The target is a NUDIX domain protein from Kurthia.

Target sequence: MEEFFDIYNRDRIKQHRQVRRGDPLPPEDLHMVIHVCIFNERGELLIQQRHKTKNSWANLYDVSCGGAALVGETSQQAAERELYEELGIMYDFSEMRPQLTMNFTRGFDDYYIIESFVDVHTLQLQEDEVQEAHFATKEEVLQLLRTEQFVPYFESFIHLLFEAKTAYGSVKNQ

Starting minibinder: LPRYPGVDVMAVRLKDPETGKYYFLVTFRNKKTGATIELEVPEEKPGDDPKAAFAVAAEKVRKM

Predicted starting complex, target first:
Amino acid sequence: MEEFFDIYNRDRIKQHRQVRRGDPLPPEDLHMVIHVCIFNERGELLIQQRHKTKNSWANLYDVSCGGAALVGETSQQAAERELYEELGIMYDFSEMRPQLTMNFTRGFDDYYIIESFVDVHTLQLQEDEVQEAHFATKEEVLQLLRTEQFVPYFESFIHLLFEAKTAYGSVKNQ
Amino acid sequence: LPRYPGVDVMAVRLKDPETGKYYFLVTFRNKKTGATIELEVPEEKPGDDPKAAFAVAAEKVRKM
């Protein structure tokens, strides 16, 4: 099945045009990518190993799940769909905003942070997308990053994600 | 879907190792106390809408 993305402008306004996954995206045409970061009660991040057949970052570990929003989806709907498709986890994002939104060359990265109370050993992983998943400490994530086994986020971004799980906003004691 | 103030809800699609059939484990957690209630909801047909499992579980919790 071919996948299509809605095109946004720099103000994050839909342009009522779509682009097919894999087709060139002119610099002015942006799309939305979501990421879900799932932490357990011990403060560990659920990480996934990308399938070896993925077009980008094959075999590397990444945050819990993620992918591009499809035509007609809100950010929240894309997060819900990707989480279920890749990890078999259902969660209602409809009243959440992304905890972080980051610009990148071809669009917007929305990051959702949720707490999990599921047993990782029983997850039904999407076989052609996710090879493995487990909860990792920040130290393990940083080690994977330094040994080029993790999607190459800046280390400071990893620190921010782990800090953001316990805080709302950017200022302590909110 | 109905919402319960102060309650987190998460569901996971699981496979029964004895029967090979899929089901949803729906967990409700009190945000303040951490207490949980778990309900199993069978997947009647492969690929059933997972949001329906939330509705079934929510109705069962309401009656408890």

All structures and effects on binding described here are computer predictions, not measurements.

Round 1 makes M10K, A11I and R13K in the binder's first strand. M10 rests against target I89, Y91 and S116 to V118. A11 and R13 form backbone hydrogen bonds with target M90 and G88, and R13 also touches Y84. The variant scores far below the starting design, which remains the template. No reliable pose emerges. Putting a charge into a largely hydrophobic patch at position 10 is a plausible cause, though not an isolated one.

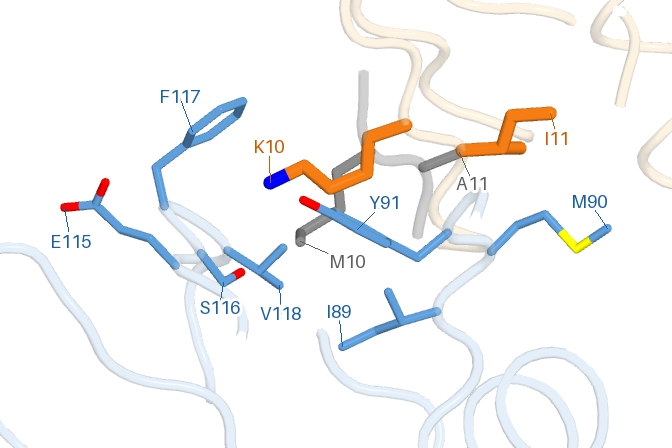
M10K and A11I near target I89 to Y91 and E115 to V118, with old side chains gray, new ones orange and target residues blue. Throughout, dashed lines are the polar contacts of just the one model drawn; the text follows the consensus of the predictions, so the two can differ.

Round 2 pairs A11G with F24L, replacing a second-strand ring that leans on target Y84. The ranking is about level, so the template stays. G11 keeps the backbone bond, which needs no side chain, and L24 touches target M90 instead. Binder R13 gains contacts while P50 and F54 lose theirs, perhaps an even trade.

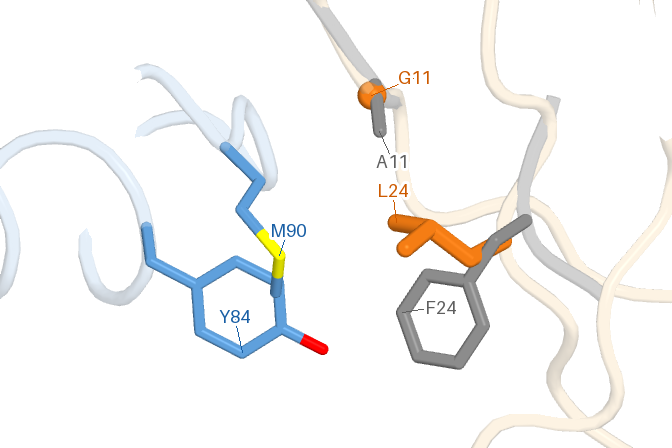
A11G and F24L with target Y84 and M90.

Round 3 tries R3A and A11F. R3, in the N-terminal loop, forms salt bridges with target D92 and E95 and a hydrogen bond with S94. This pair is predicted to impair binding. F11 keeps its backbone bond and packs against target M90, but binder F54 loses that residue and A3 holds nothing. Losing the charge pairs probably hurts.

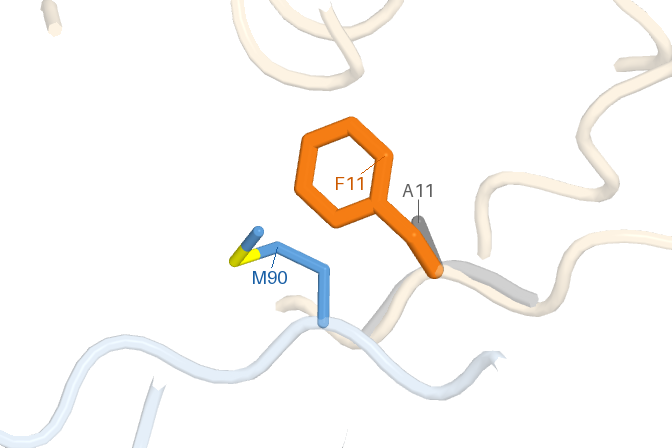
A11F beside target M90.

In round 4, F24S and F54E replace the ring on target Y84 and a helix ring on target M90. The design ranks worse. S24 makes no lasting contact and E54 only grazes M90, suggesting that these polar side chains cover the nonpolar surface poorly.

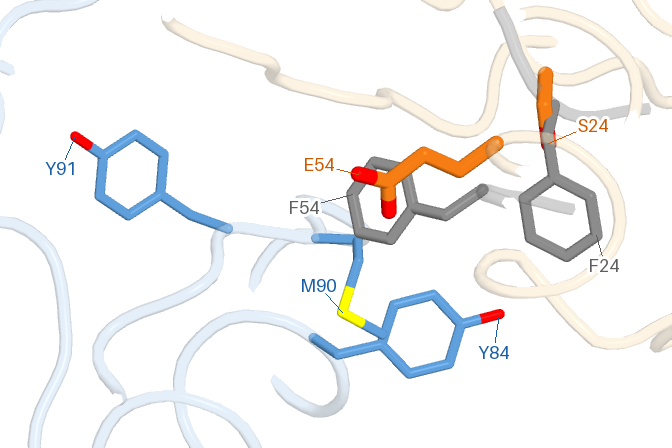
F54E and F24S near target Y84, M90 and Y91.

Round 5 combines M10T, V12Y and T27W. Next to the patch under binder M10, V12 touches target V118, and T27, on the second strand, touches F117. The result falls far below the template, without a dependable pose. Shortening the methionine while adding two large rings nearby may spoil the fit.

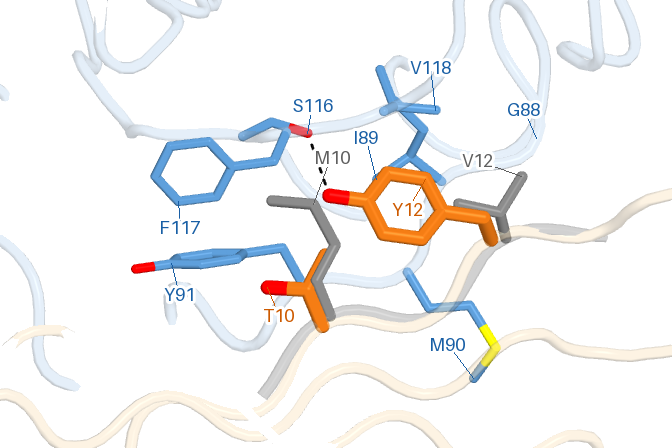
M10T and V12Y with target G88 to Y91 and S116 to V118.

Round 6 brings R3K, at the salt bridges to target D92 and E95, and K51R, at a helix position that only brushes target E80 and M90. It scores above the template, and both mutations carry forward. K3 retains both bridges and the S94 bond, while R51 has no steady partner. Binder R13 gains target G88, but P50 and F54 lose contacts, so the improvement has no clear structural explanation.

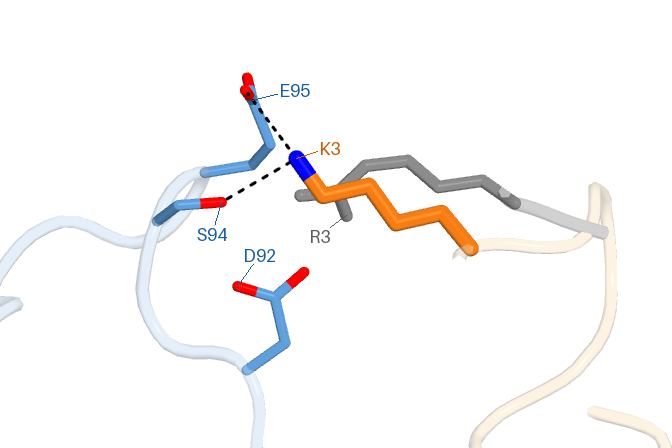
R3K with target D92, S94 and E95.

Round 7 tests L1Y and A11S, where the terminal leucine and the strand alanine both now touch target M90. The pair ranks worse. Y1 hydrogen-bonds to target E80 and lies against M90 and D92, while S11 keeps only its backbone bond. Binder F24 also loses M90, and T27 loses V118. The gains at the edge may not repay looser central packing.

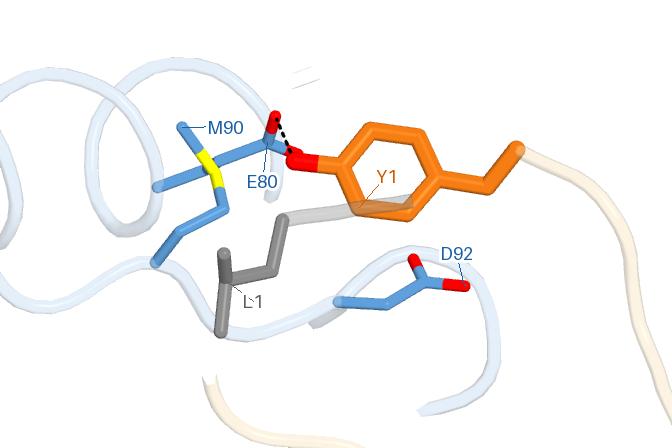
L1Y near target E80, M90 and D92, with the old binder laid onto the new pose.

Round 8 makes R13E and F28Y. R13 touches target Y84 and G88, whereas F28, on the second strand, scarcely reaches F117. Predicted binding is impaired. E13 keeps the G88 backbone bond and hydrogen-bonds to Y84, and Y28 has no stable contact. Reversing the charge near an acidic target could be the cost, but the contacts don't settle it.

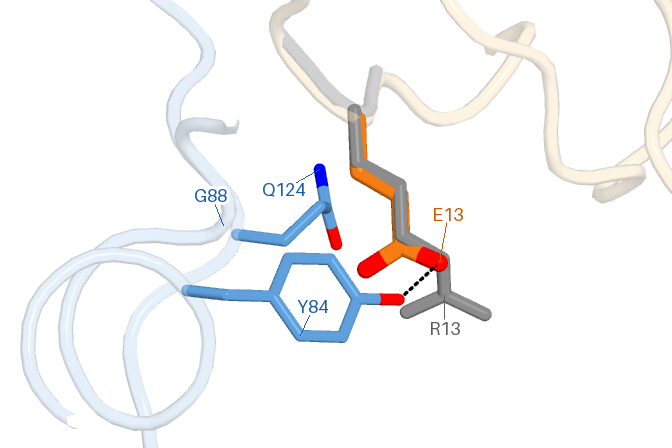
R13E with target Y84, G88 and Q124.

Round 9 introduces K3H and R29W. K3 pairs with target D92 and E95, while R29, on the second strand, pairs with target E41 and E115 and rests on F117. The variant scores below the template. H3 loses its contacts and W29 keeps only F117. Neither mostly neutral histidine nor tryptophan is likely to replace a full positive charge here.

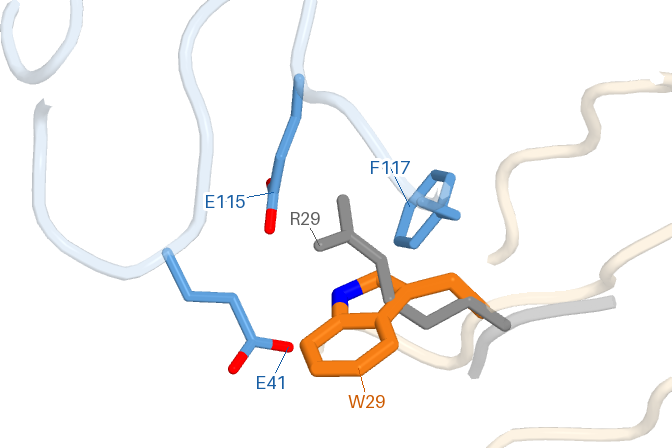
R29W near target E41, E115 and F117.

Round 10 combines V9F, F24M and R29K. V9, in the first strand, skims target Y91 and F117, F24 covers target Y84 and M90, and R29 has its glutamate partners. This set ranks worse. F9 reaches M90 and M24 keeps both contacts, but K29 makes no salt bridge and binder K3 loses D92. The missing charge pairs are a likely cost, and lysine may lack arginine's reach.

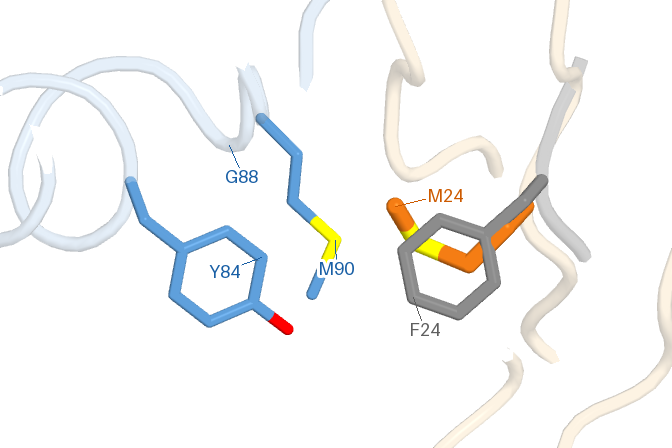
F24M with target Y84, G88 and M90.

Round 11 makes L14K, T27A and K31E. L14, in the first strand, lightly touches target V120, T122 and Q124. T27 sits on target F117 and V118, and loop residue K31 has no steady contact. Together they are predicted to improve binding and become the template. K14 hydrogen-bonds to target T122 and the backbone of D119 and H121, A27 keeps both contacts, and E31 stays free. Binder D8 also gains a hydrogen bond to target Y91, and L25 gains V118. An amine suits a loop offering oxygen atoms, though the credit can't be divided.

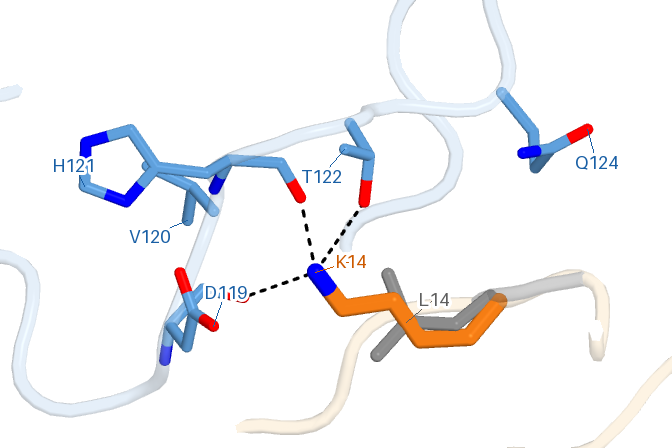
L14K with target D119 to T122 and Q124.

Round 12 tries D8E, V9S and M64Q. D8, in the first strand, bonds to target Y91 and touches F117, V9 skims both, and terminal M64 has no target partner. The design scores below the template. The new residues behave much like the old ones, and although binder F24 loses target M90, the contacts explain little.

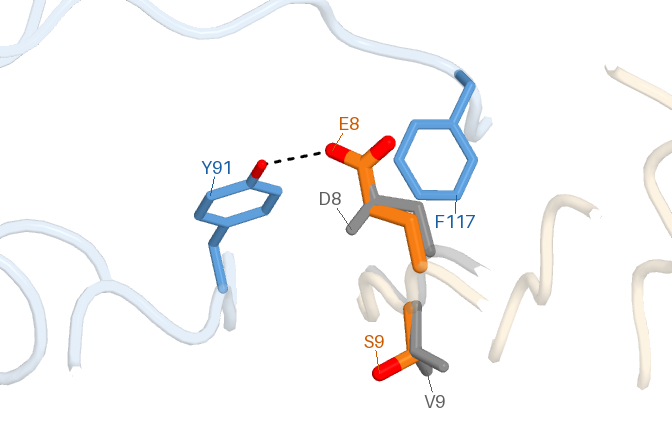
D8E and V9S near target Y91 and F117.

Round 13 pairs V9S, at that same peripheral position, with P46L, in a loop with no steady target contact. It ranks better, and both mutations are kept. Neither new side chain gains a contact, but binder P50 returns to target Y84 and M90, and L1 moves from M90 to D92. The effect may be indirect. Since V9S also appeared in round 12, it evidently doesn't guarantee a gain.

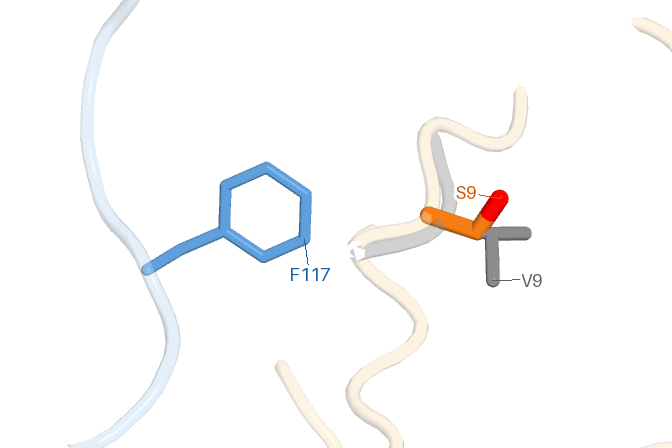
V9S beside target F117.

Round 14 makes R13F and F24P, changing the residue bonded to target G88 and the ring on target Y84 and M90. A large impairment of binding is predicted. F13 touches Y84, G88 and Q124 but lacks the backbone bond, and P24 loses the target. Proline has no amide hydrogen and probably distorts the binder's sheet.

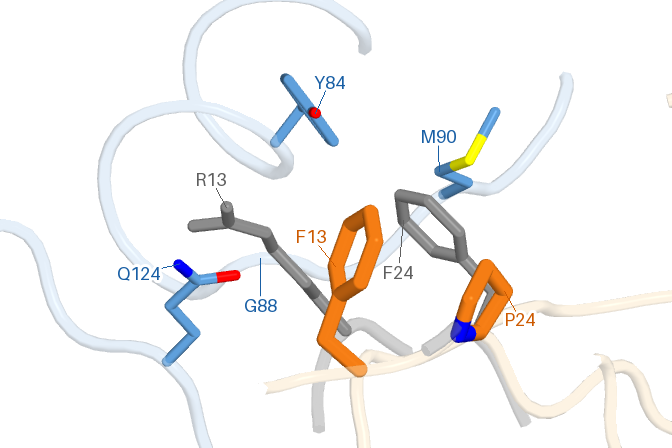
R13F and F24P with target Y84, G88, M90 and Q124.

In round 15, K14G and L25E replace the lysine bonded to the target D119 backbone and a second-strand leucine on target V118. The pair ranks far worse. G14 only grazes target Q124, and binder V12 and Y22 lose I89 and Q124. E25 still meets V118, but a carboxylate likely suits this hydrophobic spot beside D119 poorly.

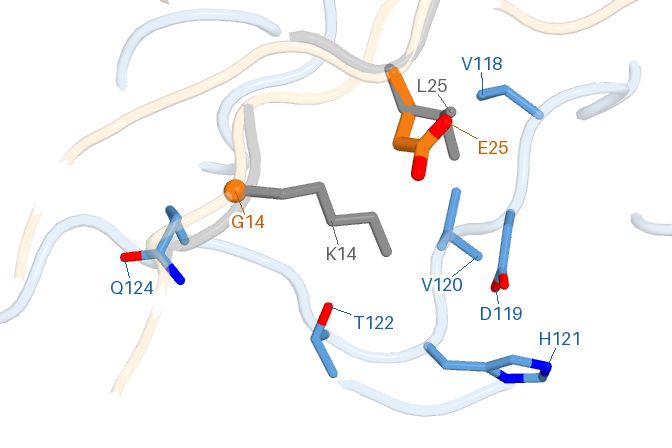
K14G and L25E near target V118 to T122 and Q124.

Round 16 combines A11M, at the contact with target M90, and K14L, at the bond to target D119. It scores far below the template. M11 keeps alanine's contacts, while L14 rests on target T122 without a hydrogen bond. Binder F24 also loses Y84. This supports a role for the lysine, although crowding by M11 could contribute.

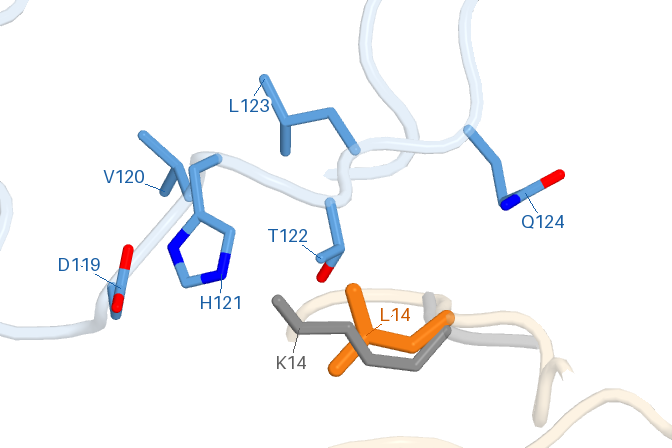
K14L with target D119 to Q124.

Round 17 tests M10S, L25D and E38Q. M10 and L25 both meet target V118, and E38, on the third strand, just reaches target F117 to D119. The ranking is far worse, and no trustworthy pose is found. Swapping two hydrophobic side chains for short polar ones probably strips the center of the interface.

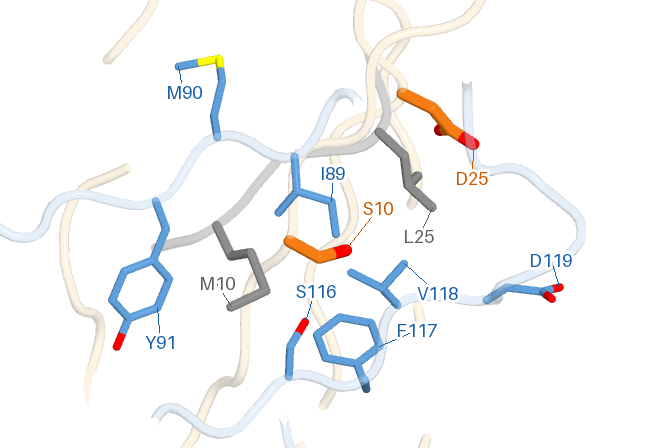
M10S and L25D near target I89 to Y91 and S116 to D119.

Round 18 makes D8E, M10I and P50V. D8 and M10 share target Y91 and F117, and P50, in the helix, lies on target Y84 and M90. The variant lands far below the template. E8 and I10 keep the old contacts, with I10 adding I89, but V50 loses the target, binder F54 loses M90 and V12 loses V118. Branched isoleucine may fit less well than flexible methionine, or the helix mutation may be responsible.

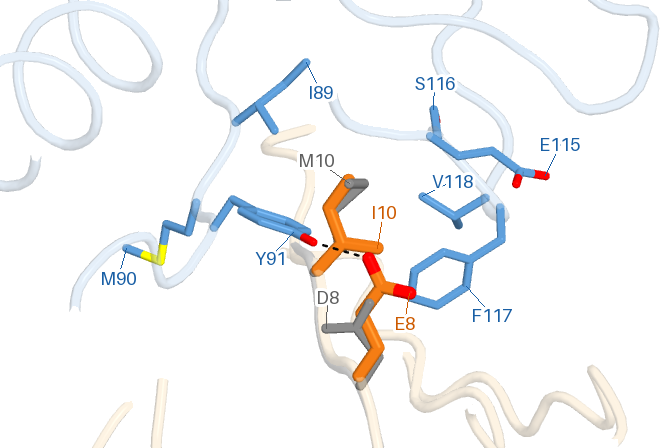
M10I and D8E with target I89 to Y91 and E115 to V118.

The best design is the round 13 template, which ranks far better than the start and has a confidently predicted interface. It carries R3K, V9S, L14K, T27A, K31E, P46L and K51R.

Final sequence: LPKYPGVDSMAVRKKDPETGKYYFLVAFRNEKTGATIELEVPEEKLGDDPRAAFAVAAEKVRKM

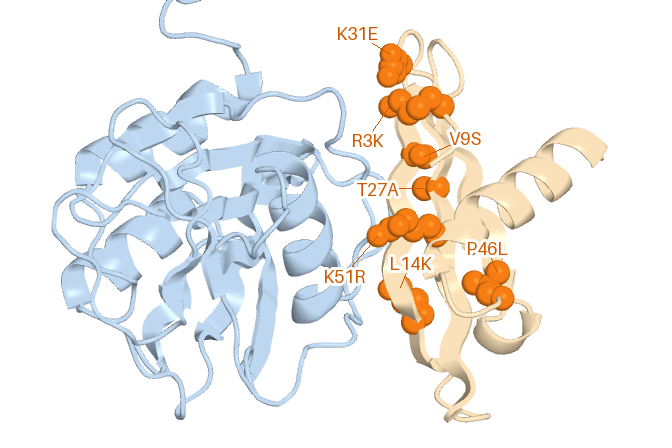
The whole final complex, with the target pale blue, the binder pale orange and side chains that differ from the start as orange spheres.

The predictions favor a binder strand that pairs with the target backbone at G88 and M90, through binder positions 13 and 11, with a small residue at 11. They favor methionine at 10 against target Y91 and S116 to V118, flanked by nonpolar V12, L25 and A27. Binder F24, P50 and F54 provide hydrophobic cover for target Y84 and M90.

Around this center, the preferred polar residues are D8 for target Y91, K14 for the D119 backbone and R29 for E115. A positive charge at binder position 3 also looks useful, although its salt bridges are not among the final design's contacts.

The predictions argue against replacing M10, putting acids on the hydrophobic patches, placing proline in the second strand, or removing the positive charges at 13, 14 and 29. Every round changes several residues at once, so each single-position preference is an inference.